# Refining a helical minibinder against an Oleiphilus globin domain

The binder covers a largely helical surface of a globin family profile domain-containing protein from an unclassified Oleiphilus. Nonpolar and aromatic side chains fill the middle of this surface, with charged ones around its rim.

Target sequence: MGMIESLGSHFDDSYDFILSNDSNFFDSFYTHFFNSSNLIKNAFAYIDMDKQKQMLRESIKHLVKFYCTNKESEYLKTIARHHADKVRADEYMYKLFVDSFIQAIEDTYPNFCEEAALVWRCALKPGIDFMNSYKA

Starting binder, 78 residues: DDDDDDESSEERRARRKRELREFLDRLSDPDDIDEFARALREAILRRMGGDEDPDTAFRPRRQQMAAFLAFLREILDE

A model of the two together, with the target as the first chain:
């Protein structure tokens, strides 16, 4: 059928890959994310990596769900406030987050294609914009 | 010193930019943008177990999605 009909498969397959217990995705993501900014690297330096990976795994689930609900998420508000307070998060930090996310898919996901990258940029966009609105 | 680097970093970036541009060109029609946004919402709902109508919240997403895709096209044009 049409290319747009296959986009659901691109999401499903990549989502299962990213959230698998043995995925190299999280190691790749944090490598890119920390290398993108010394401010980010230093702000997260004291947090245990297993805990960081667990927090990211949960954040991915909430960001993806936010795409469908388009309503306030107490989880995302809590994370956004912590980012603003602890790491002085701004639009640039969230840009680096998304870029590192896509790069990690490209590095690790065997079936990577630009459609999968676009799917994730689109799926993450509303939740990221919501979190950006809570820069106190 | 074998040329086993089949694609330089610069060539890989150029190919991916071209592939993304071609895909975005297919999404320039408003009806295709709507279908894309709905297909992604349906895929997510199947995993999250939601029972919401796939079309109900999709319209605000359509306008935001169209603006975002237009922005991506502009940065690809340098």
């Amino acid at each position: 059928m049409g290319m747009i009909e296959s986009l659901g498969s691109h999401f499903d397959d990549s989502y299962d890959f990213i959230l698998s217990n043995d995925s190299n995705f999280f190691d790749s993501f944090y490598t890119h994310f920390f290398n993108s900014s010394n401010l980010i690297k230093n702000a997260f330096a004291y947090i245990d990596m297993d805990k960081q990976k667990q927090m990211l795994r949960e954040s991915i689930k909430h960001l993806v769900k936010f795409y469908c609900t388009n309503k306030e998420s107490e989880y995302l508000k809590t994370i956004a406030r912590h980012h603003a307070d602890k790491v002085r998060a701004d639009e640039y930090m969230y840009k680096l987050f998304v870029d590192s996310f896509i790069q990690a898919i490209e590095d690790t996901y065997p079936n990577f294609c630009e459609e999968a990258a676009l799917v994730w940029r689109c799926a993450l966009k509303p939740g990221i914009d919501f979190m950006n609105s809570y820069k106190a | 010193d074998d040329d086993d680097d089949d694609e330089s970093s610069e060539e890989r970036r150029a190919r991916r930019k071209r592939e993304l541009r071609e895909f975005l060109d297919r999404l320039s029609d408003p009806d295709d943008i709507d279908e894309f946004a709905r297909a992604l919402r349906e895929a997510i709902l199947r995993r999250m177990g939601g029972d919401e109508d796939p079309d109900t919240a999709f319209r605000p997403r359509r306008q935001q999605m169209a603006a975002f895709l237009a922005f991506l096209r502009e940065i690809l044009d340098e």

Binder helix 3 lies across target Phe11, Tyr67 and Cys68, helix 2 runs past target Glu114 and Leu118, and helix 4 meets target Asn70 and Cys122. Every structure and binding effect here comes from a prediction model, and none is measured. Each variant is built on the running best and compared with it.

## 1. R26S+R61D

Binder Arg26 touches target Met3 and forms a salt bridge with Glu115, while binder Arg61 hydrogen-bonds to target Asn70 and rests against Pro126. Predicted binding hardly changes, so the starting design stays. Neither new residue keeps a lasting contact, which suggests these arginine interactions are dispensable here.

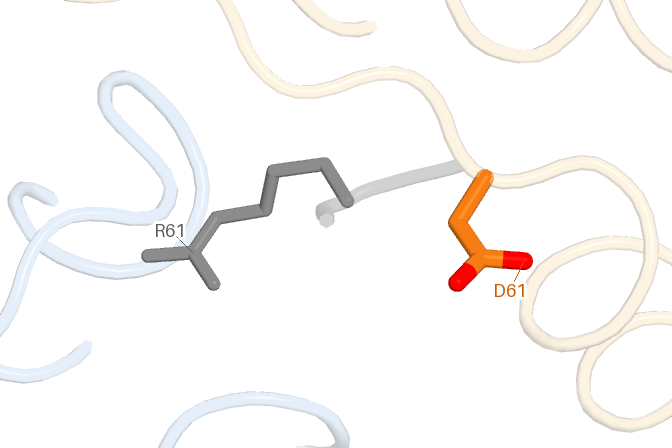
R61D, with the old binder laid onto the new pose and the old side chain gray, the new orange; target residues, blue in close-ups, are too distant to draw. Here and below, any dashes link polar atoms that lie close in one sampled model; only those that persist from model to model count as bonds in the text.

## 2. I44V+M65L

Binder Ile44 nestles among target Phe11, Val64, Tyr67 and Cys68, and binder Met65 touches target Tyr67 and Cys122. The pair is predicted to leave binding about level and is set aside. Valine reaches the same neighbors and leucine retains Cys122, so similar nonpolar shapes seem to suffice.

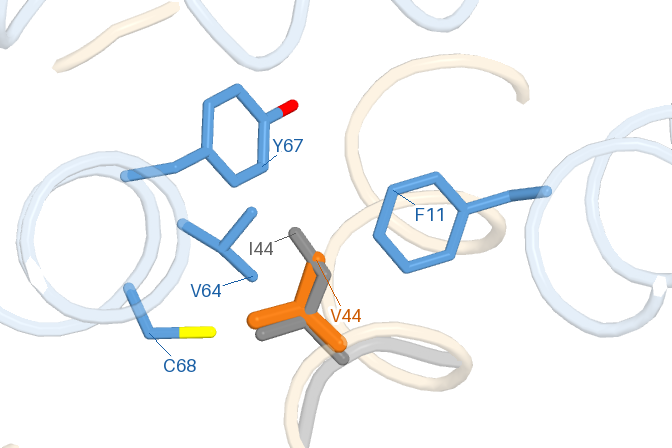
I44V among target Phe11, Val64, Tyr67 and Cys68.

## 3. L20F+L40I

Binder Leu20 lies against target Glu114, and binder Leu40 against target Phe11, Tyr67, Cys122 and Ala123. No real change in binding is predicted, and the running best stands. Phenylalanine extends to target Glu115 and Leu118, while isoleucine touches just Tyr67 and Val119. Gains and losses may cancel.

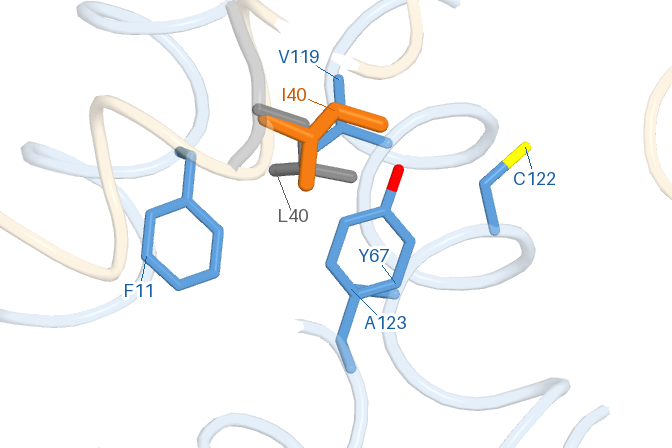
L40I with target Phe11, Tyr67, Val119, Cys122 and Ala123.

## 4. R47K+P60L

Binder Arg47 lies along target Phe11 and Tyr15 and pairs with Asp12 and Asp16. Binder Pro60 grazes target Asn70. This variant is predicted to boost binding and becomes the running best.

Lysine keeps the aromatic contacts and the Asp16 salt bridge, and now simply rests against Asp12. Leucine still only grazes Asn70, but it may steady helix 4, since proline lacks the backbone NH used in helical hydrogen bonds. Either replacement could be responsible.

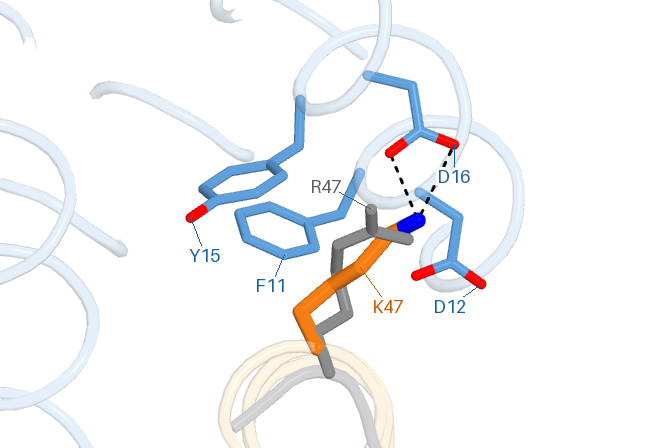
R47K beside target Phe11, Asp12, Tyr15 and Asp16.

## 5. M48I+A57V

Binder Met48 now touches target Tyr15 and Lys61, and binder Ala57 touches target Thr69. Together the replacements are predicted to boost binding, and both are carried forward.

Isoleucine shifts to target Val64 and Lys65, valine adds target Asn70, and binder Arg61 regains the Asn70 hydrogen bond it lost in variant 4. Compact, branched side chains may fit this edge more snugly, though their separate contributions are unknown.

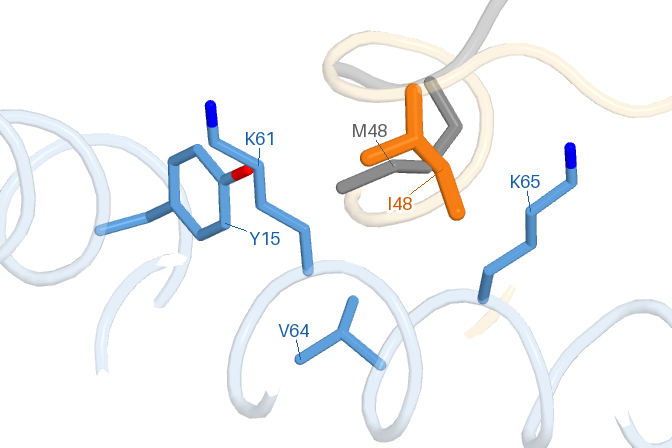
M48I with target Tyr15, Lys61, Val64 and Lys65.

## 6. L45F+T56L

Binder Leu45 sits against target Cys68, while binder Thr56 has no lasting target contact. The change is predicted to diminish binding and is dropped. Phenylalanine only brushes Cys68, and Leu56 finds no partner. The rigid ring may fit less well than leucine, although T56L could also contribute.

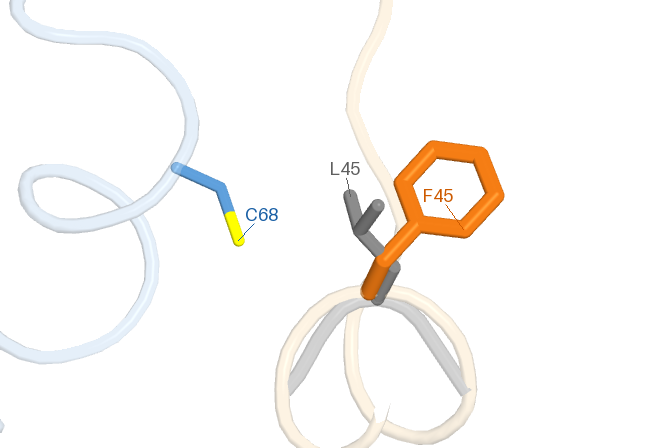
L45F next to target Cys68.

## 7. D32K+I75T

Binder Asp32 skims target Met1 and Ile4, and binder Ile75 makes no persistent contact. A boost in binding is predicted, making this the new running best.

Lysine merely skims Ile4 and threonine stays clear of the target, so the contacts do not explain the gain. A less negative binder might better suit the target's acidic residues.

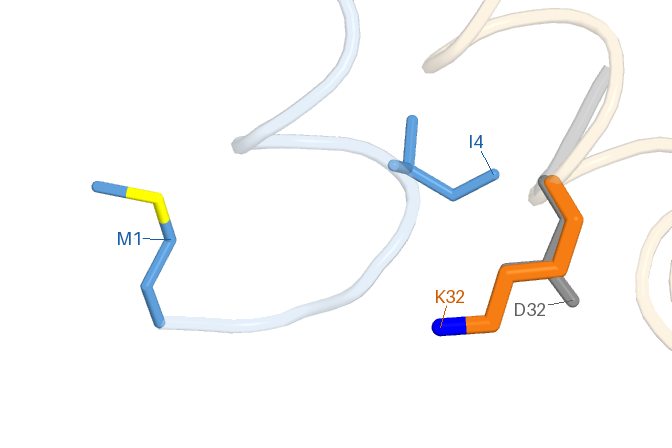
D32K near target Met1 and Ile4.

## 8. R16A+F23Y

Binder Arg16 touches target Phe112 and forms salt bridges with Glu106 and Glu114. Binder Phe23 contacts target Met3, Leu7, Glu115 and Leu118. The pair is predicted to diminish binding and is not kept.

Alanine forfeits the salt bridges. Tyrosine gains a hydrogen bond to Glu115 but leaves Leu7 and Leu118, so lost charge pairing and lost nonpolar packing are both plausible causes.

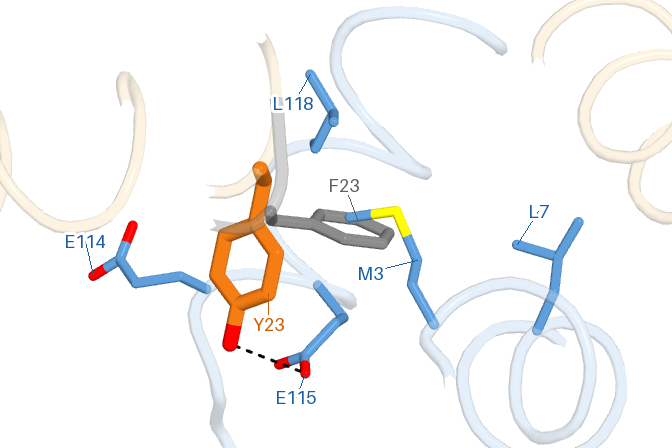
F23Y with target Met3, Leu7, Glu114, Glu115 and Leu118.

## 9. K17R+F58Y

Neither binder Lys17 nor binder Phe58 engages the target consistently. Binding is predicted to stay much the same, and the running best is retained. The new side chains also find no partner, as might be expected of conservative changes away from the interface.

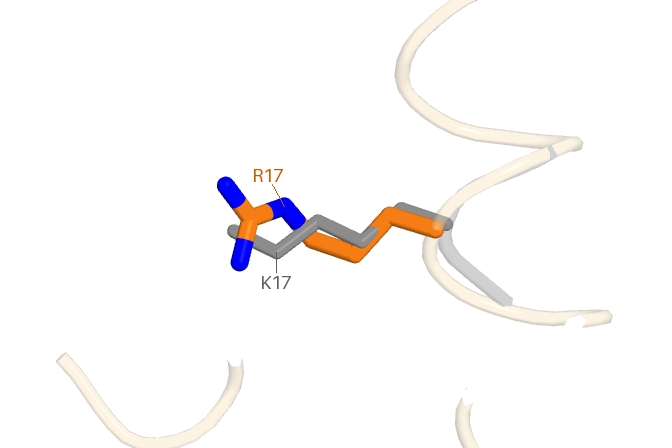
K17R, with no target residue close enough to draw.

## 10. R16A+F58Y

Binder Arg16 again starts out paired with target Glu106 and Glu114, and binder Phe58 has no regular partner. This combination is predicted to diminish binding and is discarded. Alanine touches only Glu114, and Tyr58 stays free. Since F58Y appeared harmless in variant 9, removing the positive charge from this acidic patch is the likely cause.

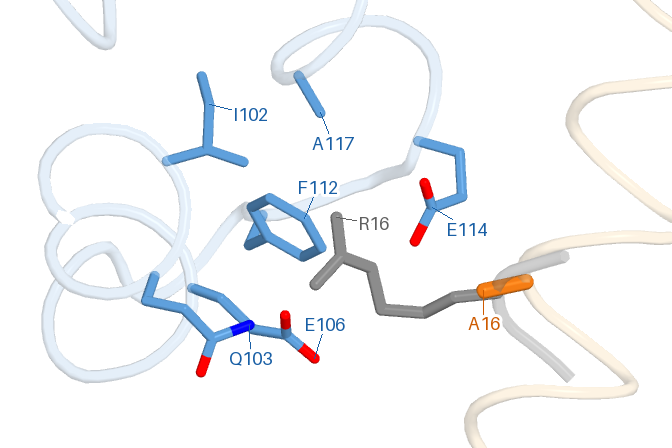
R16A with target Ile102, Gln103, Glu106, Phe112, Glu114 and Ala117.

## 11. L20M+R61P

Binder Leu20 touches target Glu114. Binder Arg61 now hydrogen-bonds to target Asn70 and the backbone of Phe66 and Tyr67, and also touches Pro126. The variant is predicted to diminish binding sharply, so it is dropped.

Methionine adds target Leu118, but proline loses all of the arginine's contacts. Aspartate was tolerated at position 61 in variant 1, so proline may be distorting helix 4, or the arginine may matter more in this later design. L20M cannot be ruled out.

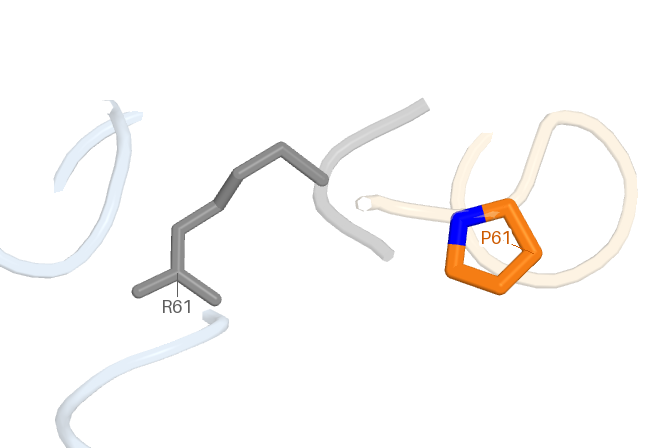
R61P, with the old binder laid onto the new pose and no target residue near enough to draw.

## 12. A39Y+V57Y

Binder Ala39 lightly touches target Ile4 and Gly8, and binder Val57 rests on target Thr69 and Asn70. These tyrosines are predicted to diminish binding greatly and are not adopted.

Tyr39 lies against Ile4 and hydrogen-bonds to target Glu5, while Tyr57 keeps Asn70 but loses Thr69. Binder Asp53 also leaves target Cys68. One or both rings may be too bulky, a cost that a new hydrogen bond need not repay.

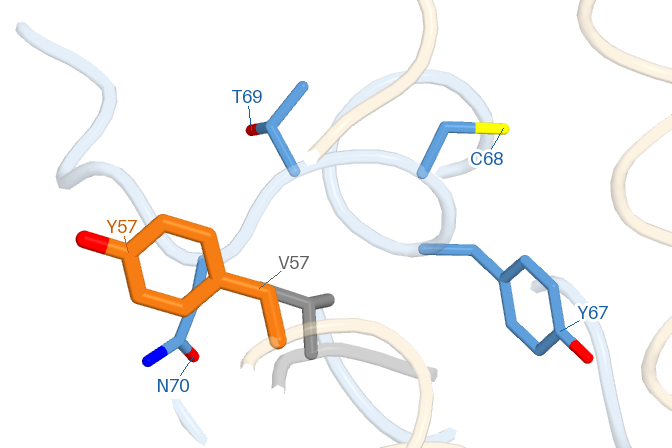
V57Y beside target Tyr67, Cys68, Thr69 and Asn70.

## 13. E19L+L20E

Binder Glu19 and Leu20 both touch target Glu114, with Glu19 bringing a like charge close to it. Swapping them is predicted to diminish binding steeply, and the running best holds. Both new residues still touch Glu114, so the repulsion moves to position 20, where it may cost more. Losing Glu19 could also matter.

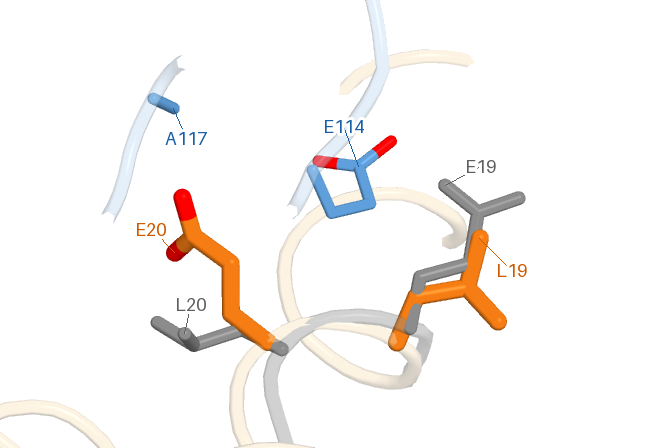
L20E and E19L near target Glu114 and Ala117.

## 14. L24V+M65L

Binder Leu24 grazes target Leu118, and binder Met65 touches target Cys122. The replacements are predicted to diminish binding and are left behind.

Those contacts persist, but the salt bridges from binder Arg12 to target Glu106 and from binder Arg16 to target Glu114 disappear. M65L was tolerated in variant 2, so valine, a poorer helix former than leucine, may be unsettling helix 2.

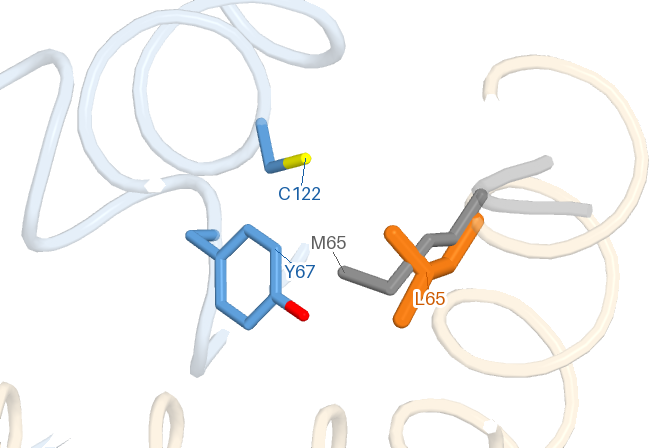
M65L with target Tyr67 and Cys122.

## 15. E19L+R26V

Binder Glu19 sits against target Glu114, and binder Arg26 against target Met3. Here the changes are predicted to diminish binding severely, and neither is kept.

Leucine stays on Glu114, valine only brushes target Ile4, and binder Arg16 and Leu20 lose packing contacts. Both variants containing E19L fare poorly, hinting that Glu19 helps position helix 2 despite its charge, though it is never replaced alone.

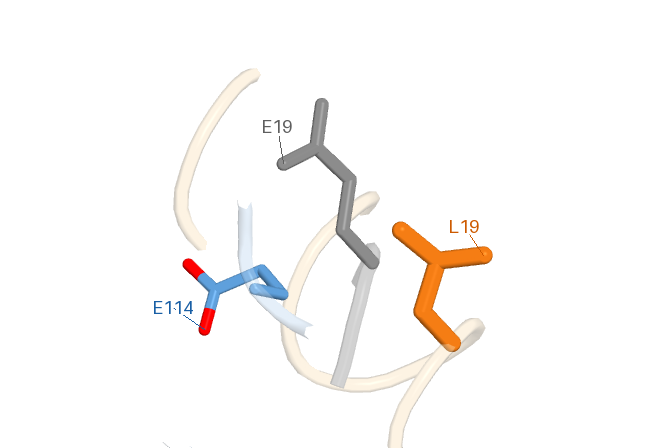
E19L beside target Glu114.

## 16. L45E+L72N

Binder Leu45 contacts target Cys68, while binder Leu72 just reaches target Leu118. This more polar variant is predicted to diminish binding by a wide margin and is discarded.

Glutamate only grazes Cys68, and asparagine loses touch with the target. As in variant 6, weaker packing on Cys68 may contribute, and Asn72 may also destabilize helix 4.

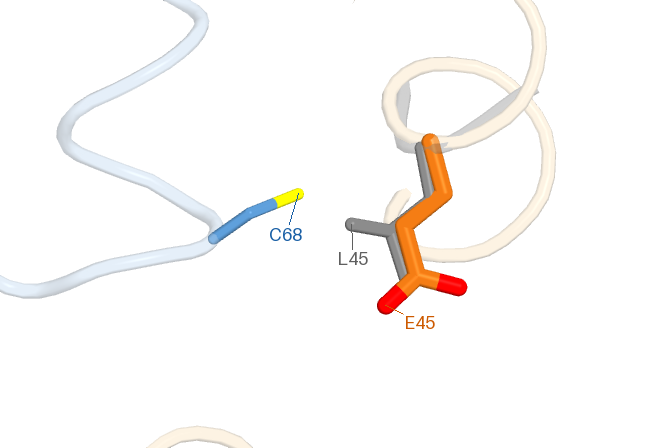
L45E next to target Cys68.

## 17. P30L+M65L

Binder Pro30 has no stable target contact, and binder Met65 rests on target Cys122. Predicted binding is essentially unchanged, so the running best remains. Leu30 gains no partner and Leu65 keeps Cys122, further suggesting that L24V caused the predicted decline in variant 14.

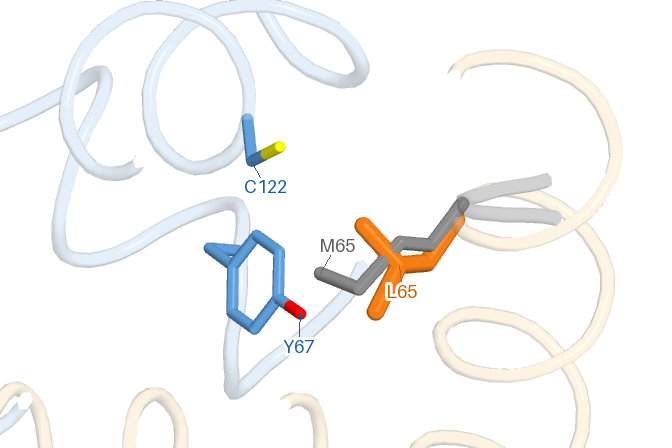
M65L alongside target Tyr67 and Cys122.

## 18. L20I+L40R

Binder Leu20 touches target Glu114, and binder Leu40 fits among target Phe11, Tyr67, Cys122 and Ala123. The pair is predicted to diminish binding drastically and is dropped.

The complex cannot be modelled reliably, so the new contacts are unknown. Burying arginine's charge in a nonpolar site that tolerated isoleucine is the likeliest cause, though L20I may contribute.

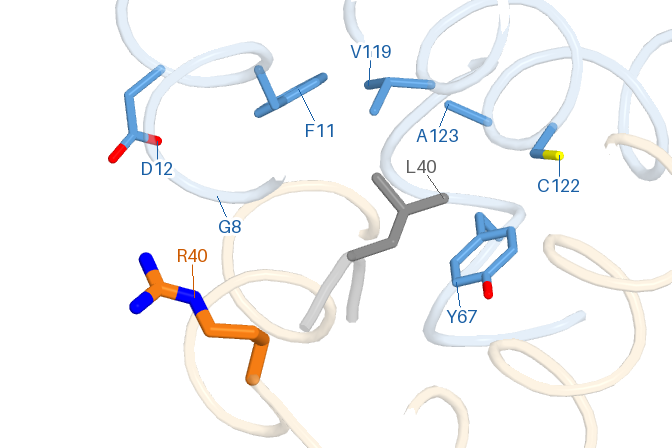
L40R, with the variant laid onto the earlier design's pose, among target Gly8, Phe11, Asp12, Tyr67, Val119, Cys122 and Ala123.

## What this target wants from a binder

The overall best is variant 7, which carries D32K+R47K+M48I+A57V+P60L+I75T. It has a confidently modelled interface and is predicted to bind far better than the starting design.

Final sequence: DDDDDDESSEERRARRKRELREFLDRLSDPDKIDEFARALREAILRKIGGDEDPDTVFRLRRQQMAAFLAFLRETLDE

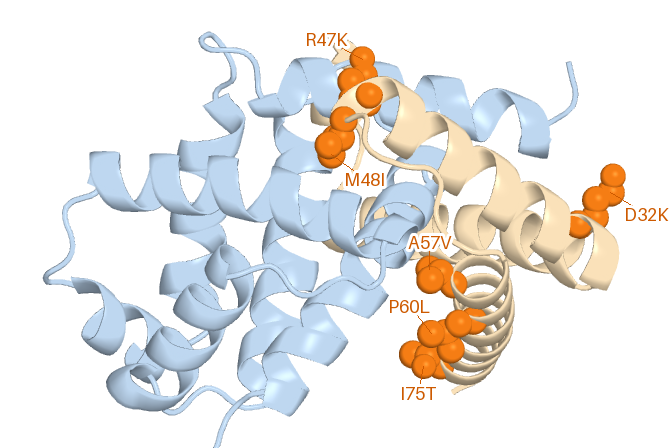
The final complex, with the target pale blue, the binder pale orange and side chains that differ from the start as orange spheres.

The predictions favor a nonpolar center. Binder Phe23, Phe36, Leu40 and Ile44 cover target Leu7, Phe11, Tyr67, Leu118 and Cys122, supported by binder Met65, Phe68 and Leu69. Similar aliphatic residues appear acceptable at binder positions 40, 44 and 65. Toward the edge, the favored design places Leu45 on target Cys68, Ile48 on target Val64 and Val57 on target Thr69 and Asn70.

At the rim, the predictions favor positive charge facing the target's acids, with binder Arg16 at Glu106 and Glu114, binder Arg12 at Glu106 and binder Lys47 at Asp16. They also support keeping binder Glu19, Leu24 and Arg61.

They disfavor alanine at binder position 16, and variants with charge at 40 or 45, an acid at 20, proline at 61 or large rings at 39, 45 and 57. Because replacements come in pairs, most of these remain inferences about the individual positions.